# Designing a nanobody against a Rhodohalobacter DUF952 domain-containing protein

Target sequence: MKSDLLFYVVSARKWPSLTIEGHFVPEELKEKGKISLVEPQQVNTYLNEHFSGRKNLFLLIIDITRMEKRPKKQDGHFILEHSIPVDAILDKIRLDSSKEGFFDIQIEQN

Starting nanobody, numbered sequentially along the chain: QVQLQESGGGLVQAGGSLRLSCAASGSIPPIKRYGWYRQAPGKQREFVAISVGDLIFYAGSVKGRFTISRDNAKNTVYLQMNSLEPEDTAVYYCNVPDGKGSYWGQGTQVTVSA

The structures and binding effects described here, however plausible, are computed rather than measured.

## G53S + L55M

In the binder's CDR2, G53 grazes target L5, while L55 nestles against target L5, F7, P40, I107 and Q109. How does this mutant compare with the starting sequence?

It is predicted to bind comparably, so the start remains the parent sequence. S53 still only grazes L5, and M55 gives up F7 and I107. Methionine's flexible, nonpolar chain may be a passable stand-in for leucine.

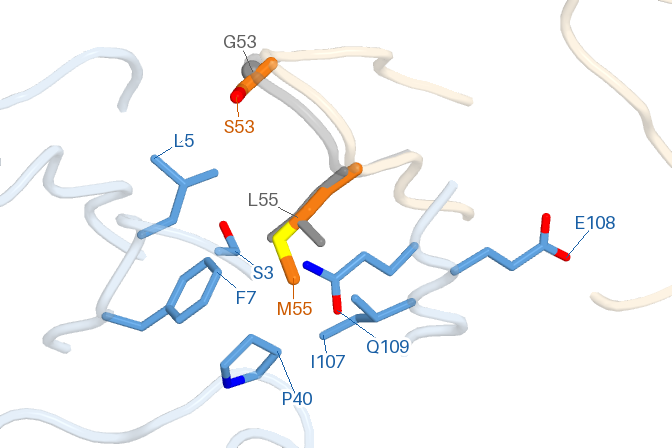
L55M and G53S near target L5, F7, P40 and I107, with old side chains gray, new ones orange and target residues blue. Throughout, dashed lines are the polar contacts of just the one model drawn; the text goes by what most predictions agree on, which may be fewer bonds.

## L55V

Binder L55 reaches across a largely hydrophobic patch, from target L5 and P40 to F7, I107 and Q109. Is valine an upgrade?

No, it is a predicted downgrade. V55 keeps only L5 and P40, and binder D54 loses its hydrogen bond to target Q109. Valine is probably too short to span the patch.

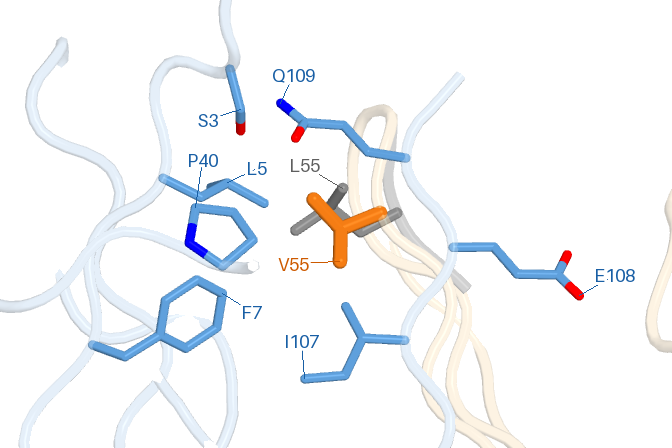
L55V beside target L5, F7, P40, I107 and Q109.

## G99L

G99, in the binder's CDR3, has no lasting contact with the target. Does leucine here favor or disfavor complex formation?

The model favors it, and G99L joins the parent sequence. L99 makes no lasting contact either, though the binder's framework G64 gains a backbone hydrogen bond to target Q106. The contacts offer little explanation; replacing a flexible glycine might steady the loop.

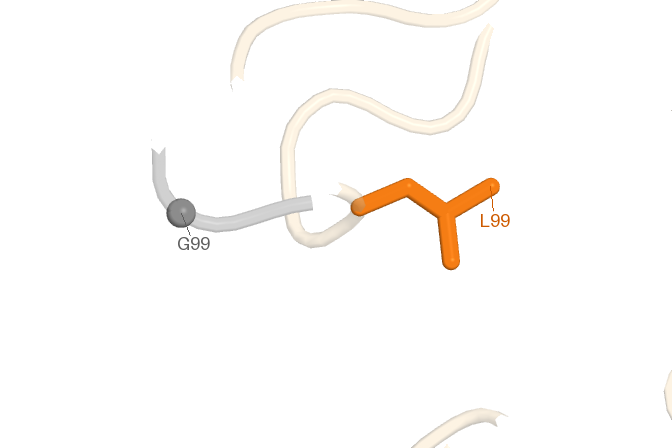
G99L, with the old binder laid onto the new pose and no target residue close enough to draw.

## D54S + L55H + Y58S

Binder D54 hydrogen-bonds to target S3 and Q109, L55 covers the hydrophobic patch, and Y58 lies against target Q106 and E108. How does this CDR2 mutant compare with the parent sequence?

It is predicted to bind far worse. Backbone hydrogen bonds survive at 54 and 58, but both serines lose the side-chain contacts, and H55 misses target F7 and P40. Backbone pairing alone seems insufficient, though no single substitution can be blamed.

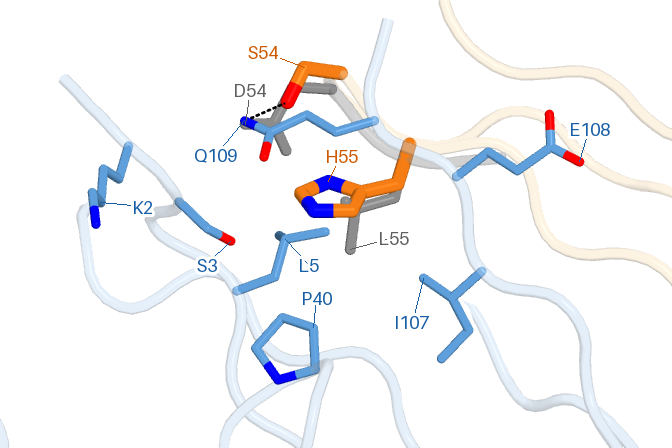
L55H and D54S near target S3, L5, P40 and Q109.

## I56S + K100S

Binder I56 pairs its backbone with target E108 and leans on N110, while K100 in CDR3 has no stable contact. Is this pair an upgrade?

No, the predicted downgrade is large. S56 keeps the backbone pairing and hydrogen-bonds to N110, and S100 remains uninvolved. Farther off, the binder's framework Q44 and R45 loosen their hold on target R94. That may matter, but which substitution causes it is unclear.

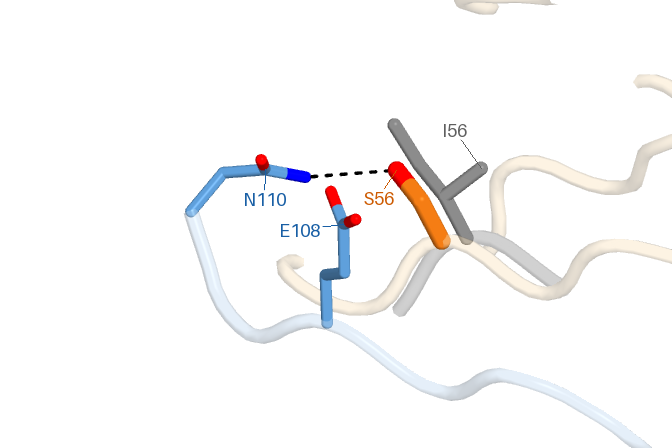
I56S beside target E108 and N110.

## F57Y

Binder F57, in CDR2, sits among target F7, I61, I93 and I107. Is complex formation favored or disfavored by tyrosine?

It is strongly disfavored in the prediction. Y57 trades I61 and I93 for I105, and binder R45 loses its backbone hydrogen bond to target R94. Tyrosine adds only a hydroxyl, but this oily pocket probably has neither room nor a polar partner for it.

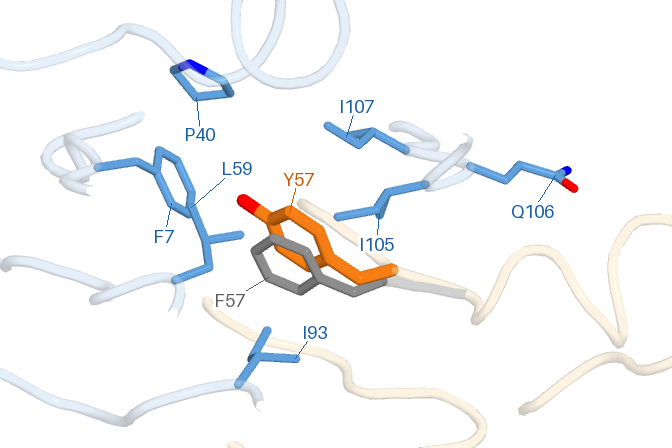
F57Y among target F7, I93, I105 and I107.

## R33W + I56K + F57M

R33, in the binder's CDR1, touches target L90 and hydrogen-bonds to its backbone. Binder I56 leans on target N110, and F57 occupies the pocket. How does the mutant compare?

Its predicted binding is worse. W33 touches L90 without the hydrogen bond, K56 leaves N110, and M57 loses target I61. Binder R45 again releases target R94. Any of these losses could contribute.

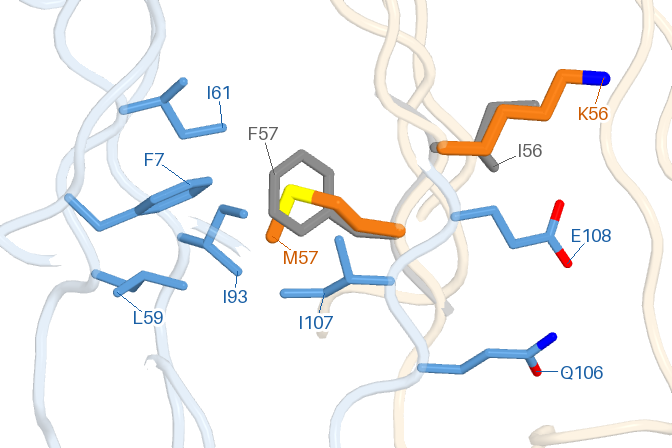
F57M and I56K near target F7, I61, I93, I107 and E108.

## F57Y + Y58V

Binder F57 faces the pocket beside target F7, while Y58 rests on target Q106 and E108. Is changing both an upgrade?

No, it is a steep predicted downgrade. The model cannot place this mutant reliably, so its contacts cannot be read. F57Y did similar harm alone and may be explanation enough.

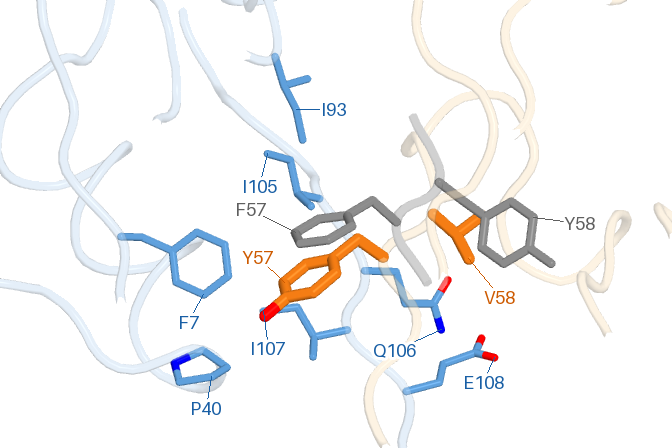
F57Y and Y58V near target F7, I93, Q106, I107 and E108.

## G53T + L55Y

Binder G53 brushes target L5 and N110, and L55 spans the patch from target L5 to Q109. Do threonine and tyrosine favor or disfavor the complex?

Neither: predicted formation is about the same, and the parent sequence stays. T53 only skims target L5 and L90. Y55 loses F7 but keeps the rest of the patch and hydrogen-bonds to target S3 and Q109. Unlike position 57, this site has polar neighbors that can apparently satisfy a hydroxyl.

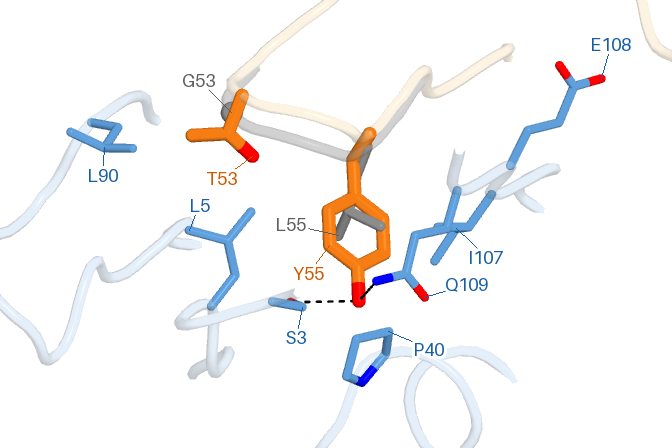
L55Y and G53T near target S3, L5, P40, L90 and Q109.

## R33Y + V52I + A59N

Binder R33 hydrogen-bonds to the backbone of target L90. In CDR2, V52 touches target I61 and L90, and A59 brushes D104. How does this mutant compare with the parent sequence?

It is expected to bind worse. Y33 hydrogen-bonds to target R66 instead, I52 and N59 keep their predecessors' partners, and binder G64 loses its bond to target Q106. These modest changes do not clearly explain the decline.

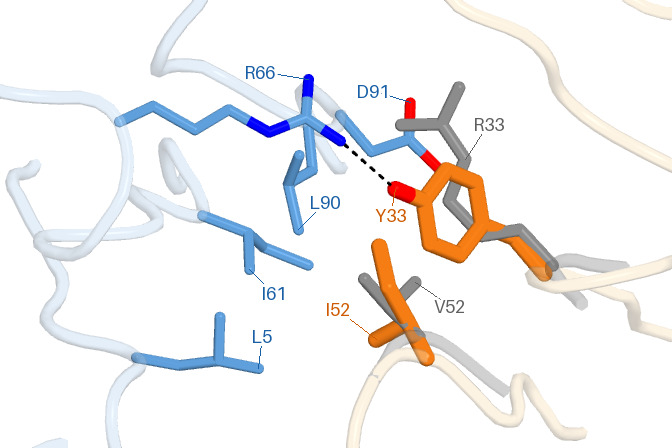
V52I and R33Y near target I61, R66 and L90.

## V52F + D54Y

Binder V52 rests against target I61 and L90, and D54 hydrogen-bonds to target S3 and Q109. Are aromatic rings here an upgrade?

No, they are a large downgrade in the model. F52 adds target D91, and Y54 swaps aspartate's side-chain partners for the backbone of target D4 and L5. Binder Q44 and R45 both lose target R94, suggesting that the extra bulk shifts the whole nanobody.

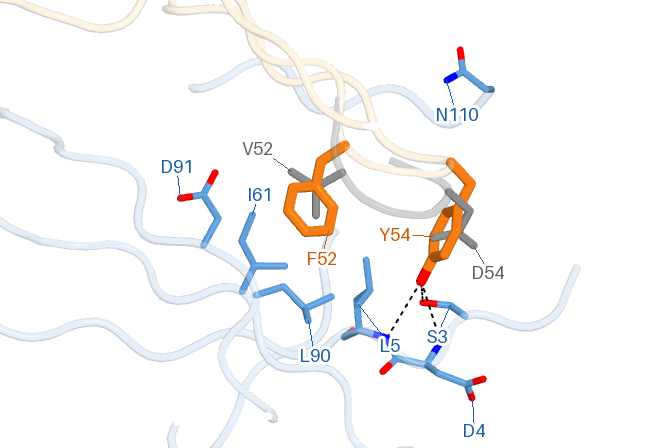
D54Y and V52F near target D4, L5, I61, L90 and D91.

## D54R

Besides its bonds to target S3 and Q109, binder D54 pairs its backbone with target N110. Is complex formation favored or disfavored by reversing its charge?

It is computed to be disfavored. R54 keeps only the backbone pairing. This isolated substitution suggests that the short, hydrogen-bond-accepting aspartate suits S3 and Q109 in a way that a long donor does not.

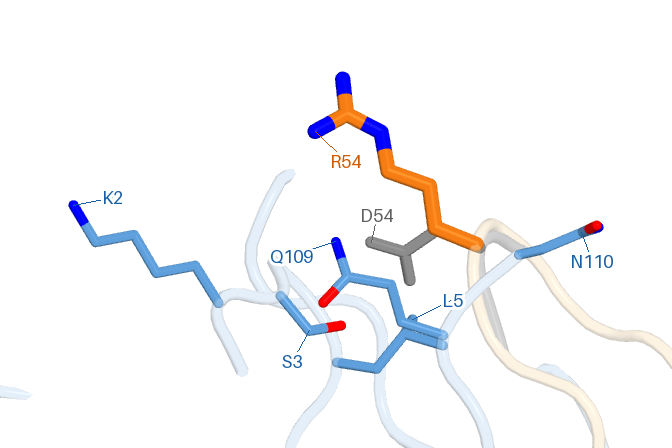
D54R beside target S3, Q109 and N110.

## L55M + P97K

Binder L55 covers the patch that includes target F7 and I107, while P97 in CDR3 has no steady partner. How does the mutant compare?

It binds worse in the prediction. K97 forms a salt bridge with target D91, but M55 again misses F7 and I107, and binder G60 loses its backbone pairing with target D104. Since L55M was tolerated alongside G53S, losing the rigid proline is a plausible but unproven cause.

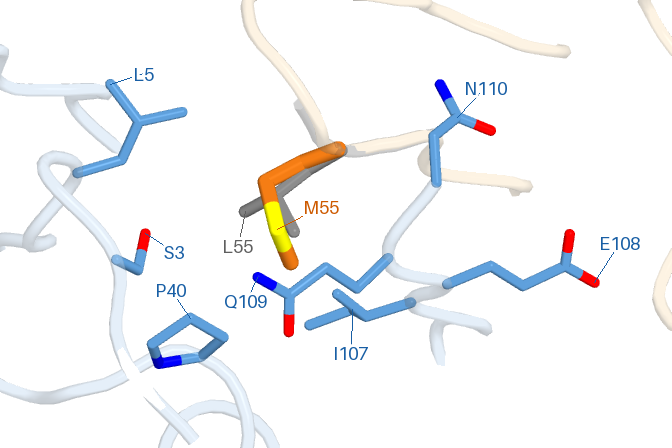
L55M near target L5, P40, I107 and Q109.

## V52F + D54Q + L55D

Binder V52 touches target I61 and L90, D54 bonds to target S3 and Q109, and L55 covers the hydrophobic patch. Is this combination an upgrade?

No, predicted binding falls sharply, and no dependable arrangement of the complex emerges. A charged D55 on a nonpolar surface is likely costly, although the other substitutions may share the blame.

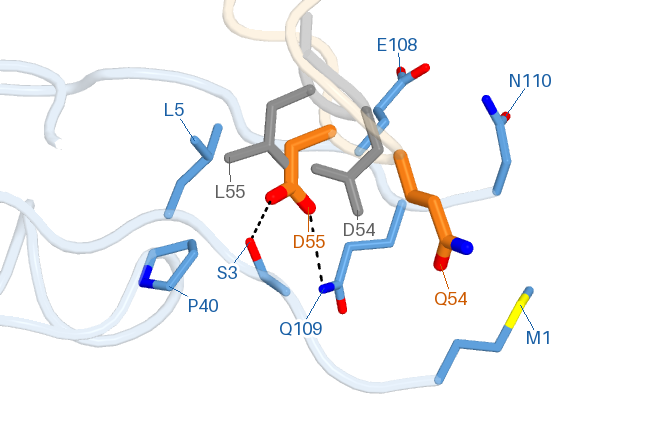
L55D and D54Q near target S3, L5, P40 and Q109.

## K32L + R33S + G53K

In the binder's CDR1, K32 has no stable contact and R33 holds target L90. Binder G53 only brushes target L5 and N110. Do these substitutions favor or disfavor the complex?

They favor it in the model, and all three enter the parent sequence. L32 settles against L90, and S33 hydrogen-bonds to target D91. K53 lays its hydrocarbon stem along L5 and L90 and forms a salt bridge with target D63. Each finds a chemically suitable partner, so the gain may be shared.

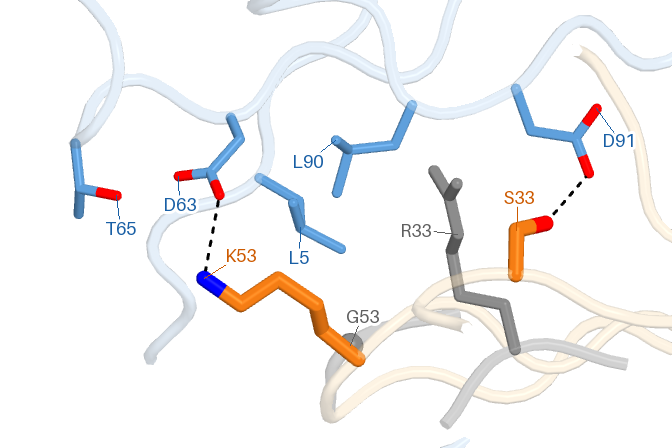
G53K and R33S near target L5, D63, L90 and D91.

## L55I + Y58V + D98E

Binder L55 now touches target S3 as well as its usual patch, Y58 lies against target Q106 and E108, and D98 in CDR3 has no regular contact. How does this mutant compare with the new parent sequence?

It is predicted to bind worse. I55 keeps only target L5 and P40, V58 loses E108, and E98 stays uninvolved. Isoleucine's contacts mirror those of valine at 55, suggesting that branching next to the backbone suits that site poorly.

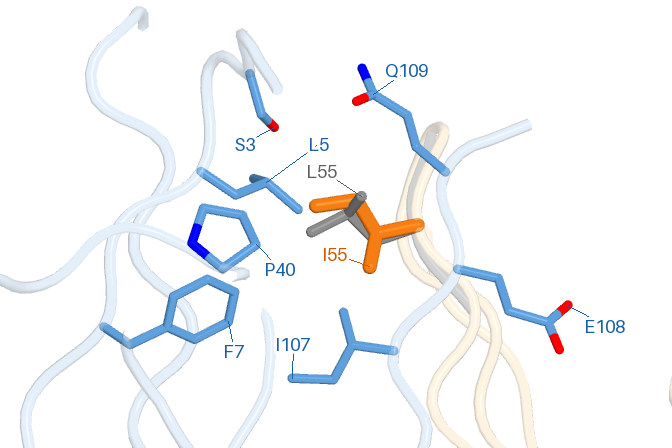
L55I beside target L5, F7, P40, I107 and Q109.

## D98L

Binder D98 has no persistent partner on the target. Is replacing its charge with leucine an upgrade?

No, it is a predicted sideways move and is not kept. L98 finds no partner either, which probably explains why such different chemistry matters so little.

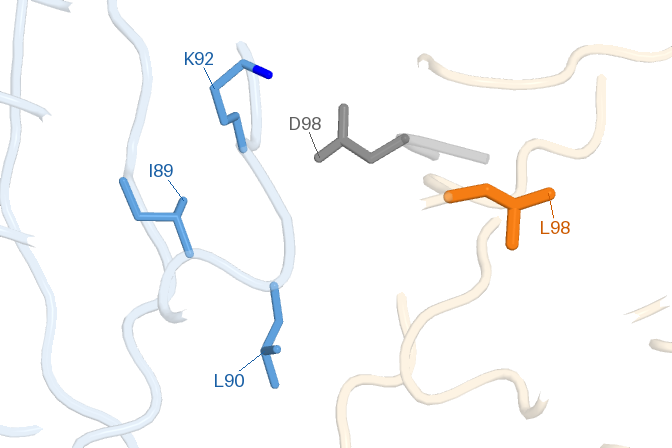
D98L with target I89, L90 and K92.

## I56S + F57L

Binder I56 leans on target N110, and F57 contacts target F7, I61, I93, I105 and I107. Is complex formation favored or disfavored by these smaller residues?

It is predicted to be favored, and both join the parent sequence. S56 hydrogen-bonds to N110, while L57 keeps F7, I61 and I107. Leucine may fit the pocket more comfortably while remaining nonpolar. I56S fared badly alongside K100S, so its effect may depend on context, and neither substitution earns sole credit.

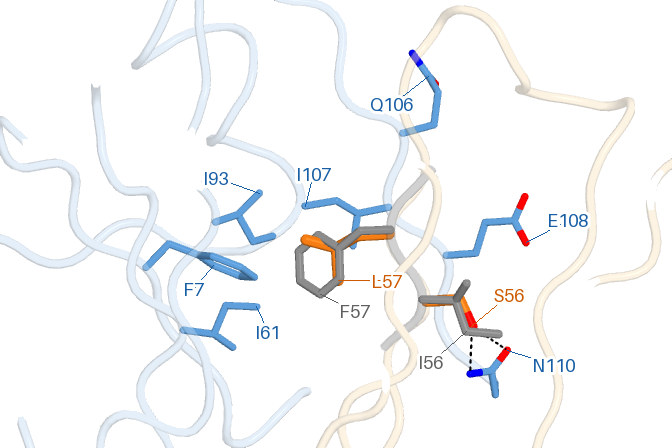
F57L and I56S near target F7, I61, I107, E108 and N110.

## Y58L + L99T

Binder Y58 pairs its backbone with target Q106 and rests on E108, and L99 now touches target V86 and D87. How does this mutant compare?

Its predicted binding is comparable, so the parent sequence stands. L58 keeps the backbone pairing and leans on Q106 instead, while T99 only skims V86 and D87. The tyrosine ring appears dispensable in this setting.

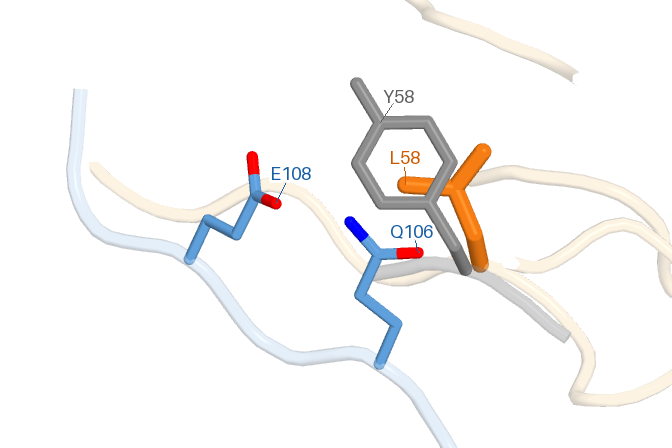
Y58L beside target Q106 and E108.

## What this target wants from a binder

The best design carries K32L + R33S + G53K + I56S + F57L + G99L and is predicted to bind far better than the start.

Final sequence: QVQLQESGGGLVQAGGSLRLSCAASGSIPPILSYGWYRQAPGKQREFVAISVKDLSLYAGSVKGRFTISRDNAKNTVYLQMNSLEPEDTAVYYCNVPDLKGSYWGQGTQVTVSA

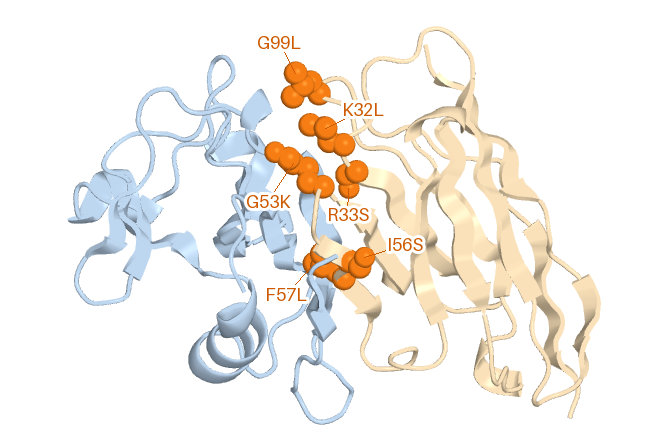
The whole final complex, with the target pale blue, the binder pale orange and side chains that differ from the start as orange spheres.

The predictions favor an interface carried by CDR2, where the backbones of binder residues 54, 56, 58 and 60 pair with target N110, E108, Q106 and D104. Along this stretch, they favor aspartate at 54 for target S3 and Q109, and a side chain at 55 that spans the hydrophobic patch, with leucine the choice and methionine or tyrosine sometimes tolerated. Position 57 needs a nonpolar residue for target F7, I61 and I107, and does best as leucine paired with serine at 56.

Around that core, the model favors valine at 52, and L32, S33 and K53 together to cover target L90 and meet the acidic D91 and D63. Leucine at 99 improves on glycine, while 98 seems permissive. The binder's framework contributes too, with F47 against target I93, and Q44 and R45 holding target R94.

The predictions argue against tyrosine at 57, arginine at 54 and valine at 55. Less certainly, they discourage isoleucine or aspartate at 55, added bulk at 52 and 54, and changes that pull the framework away from target R94.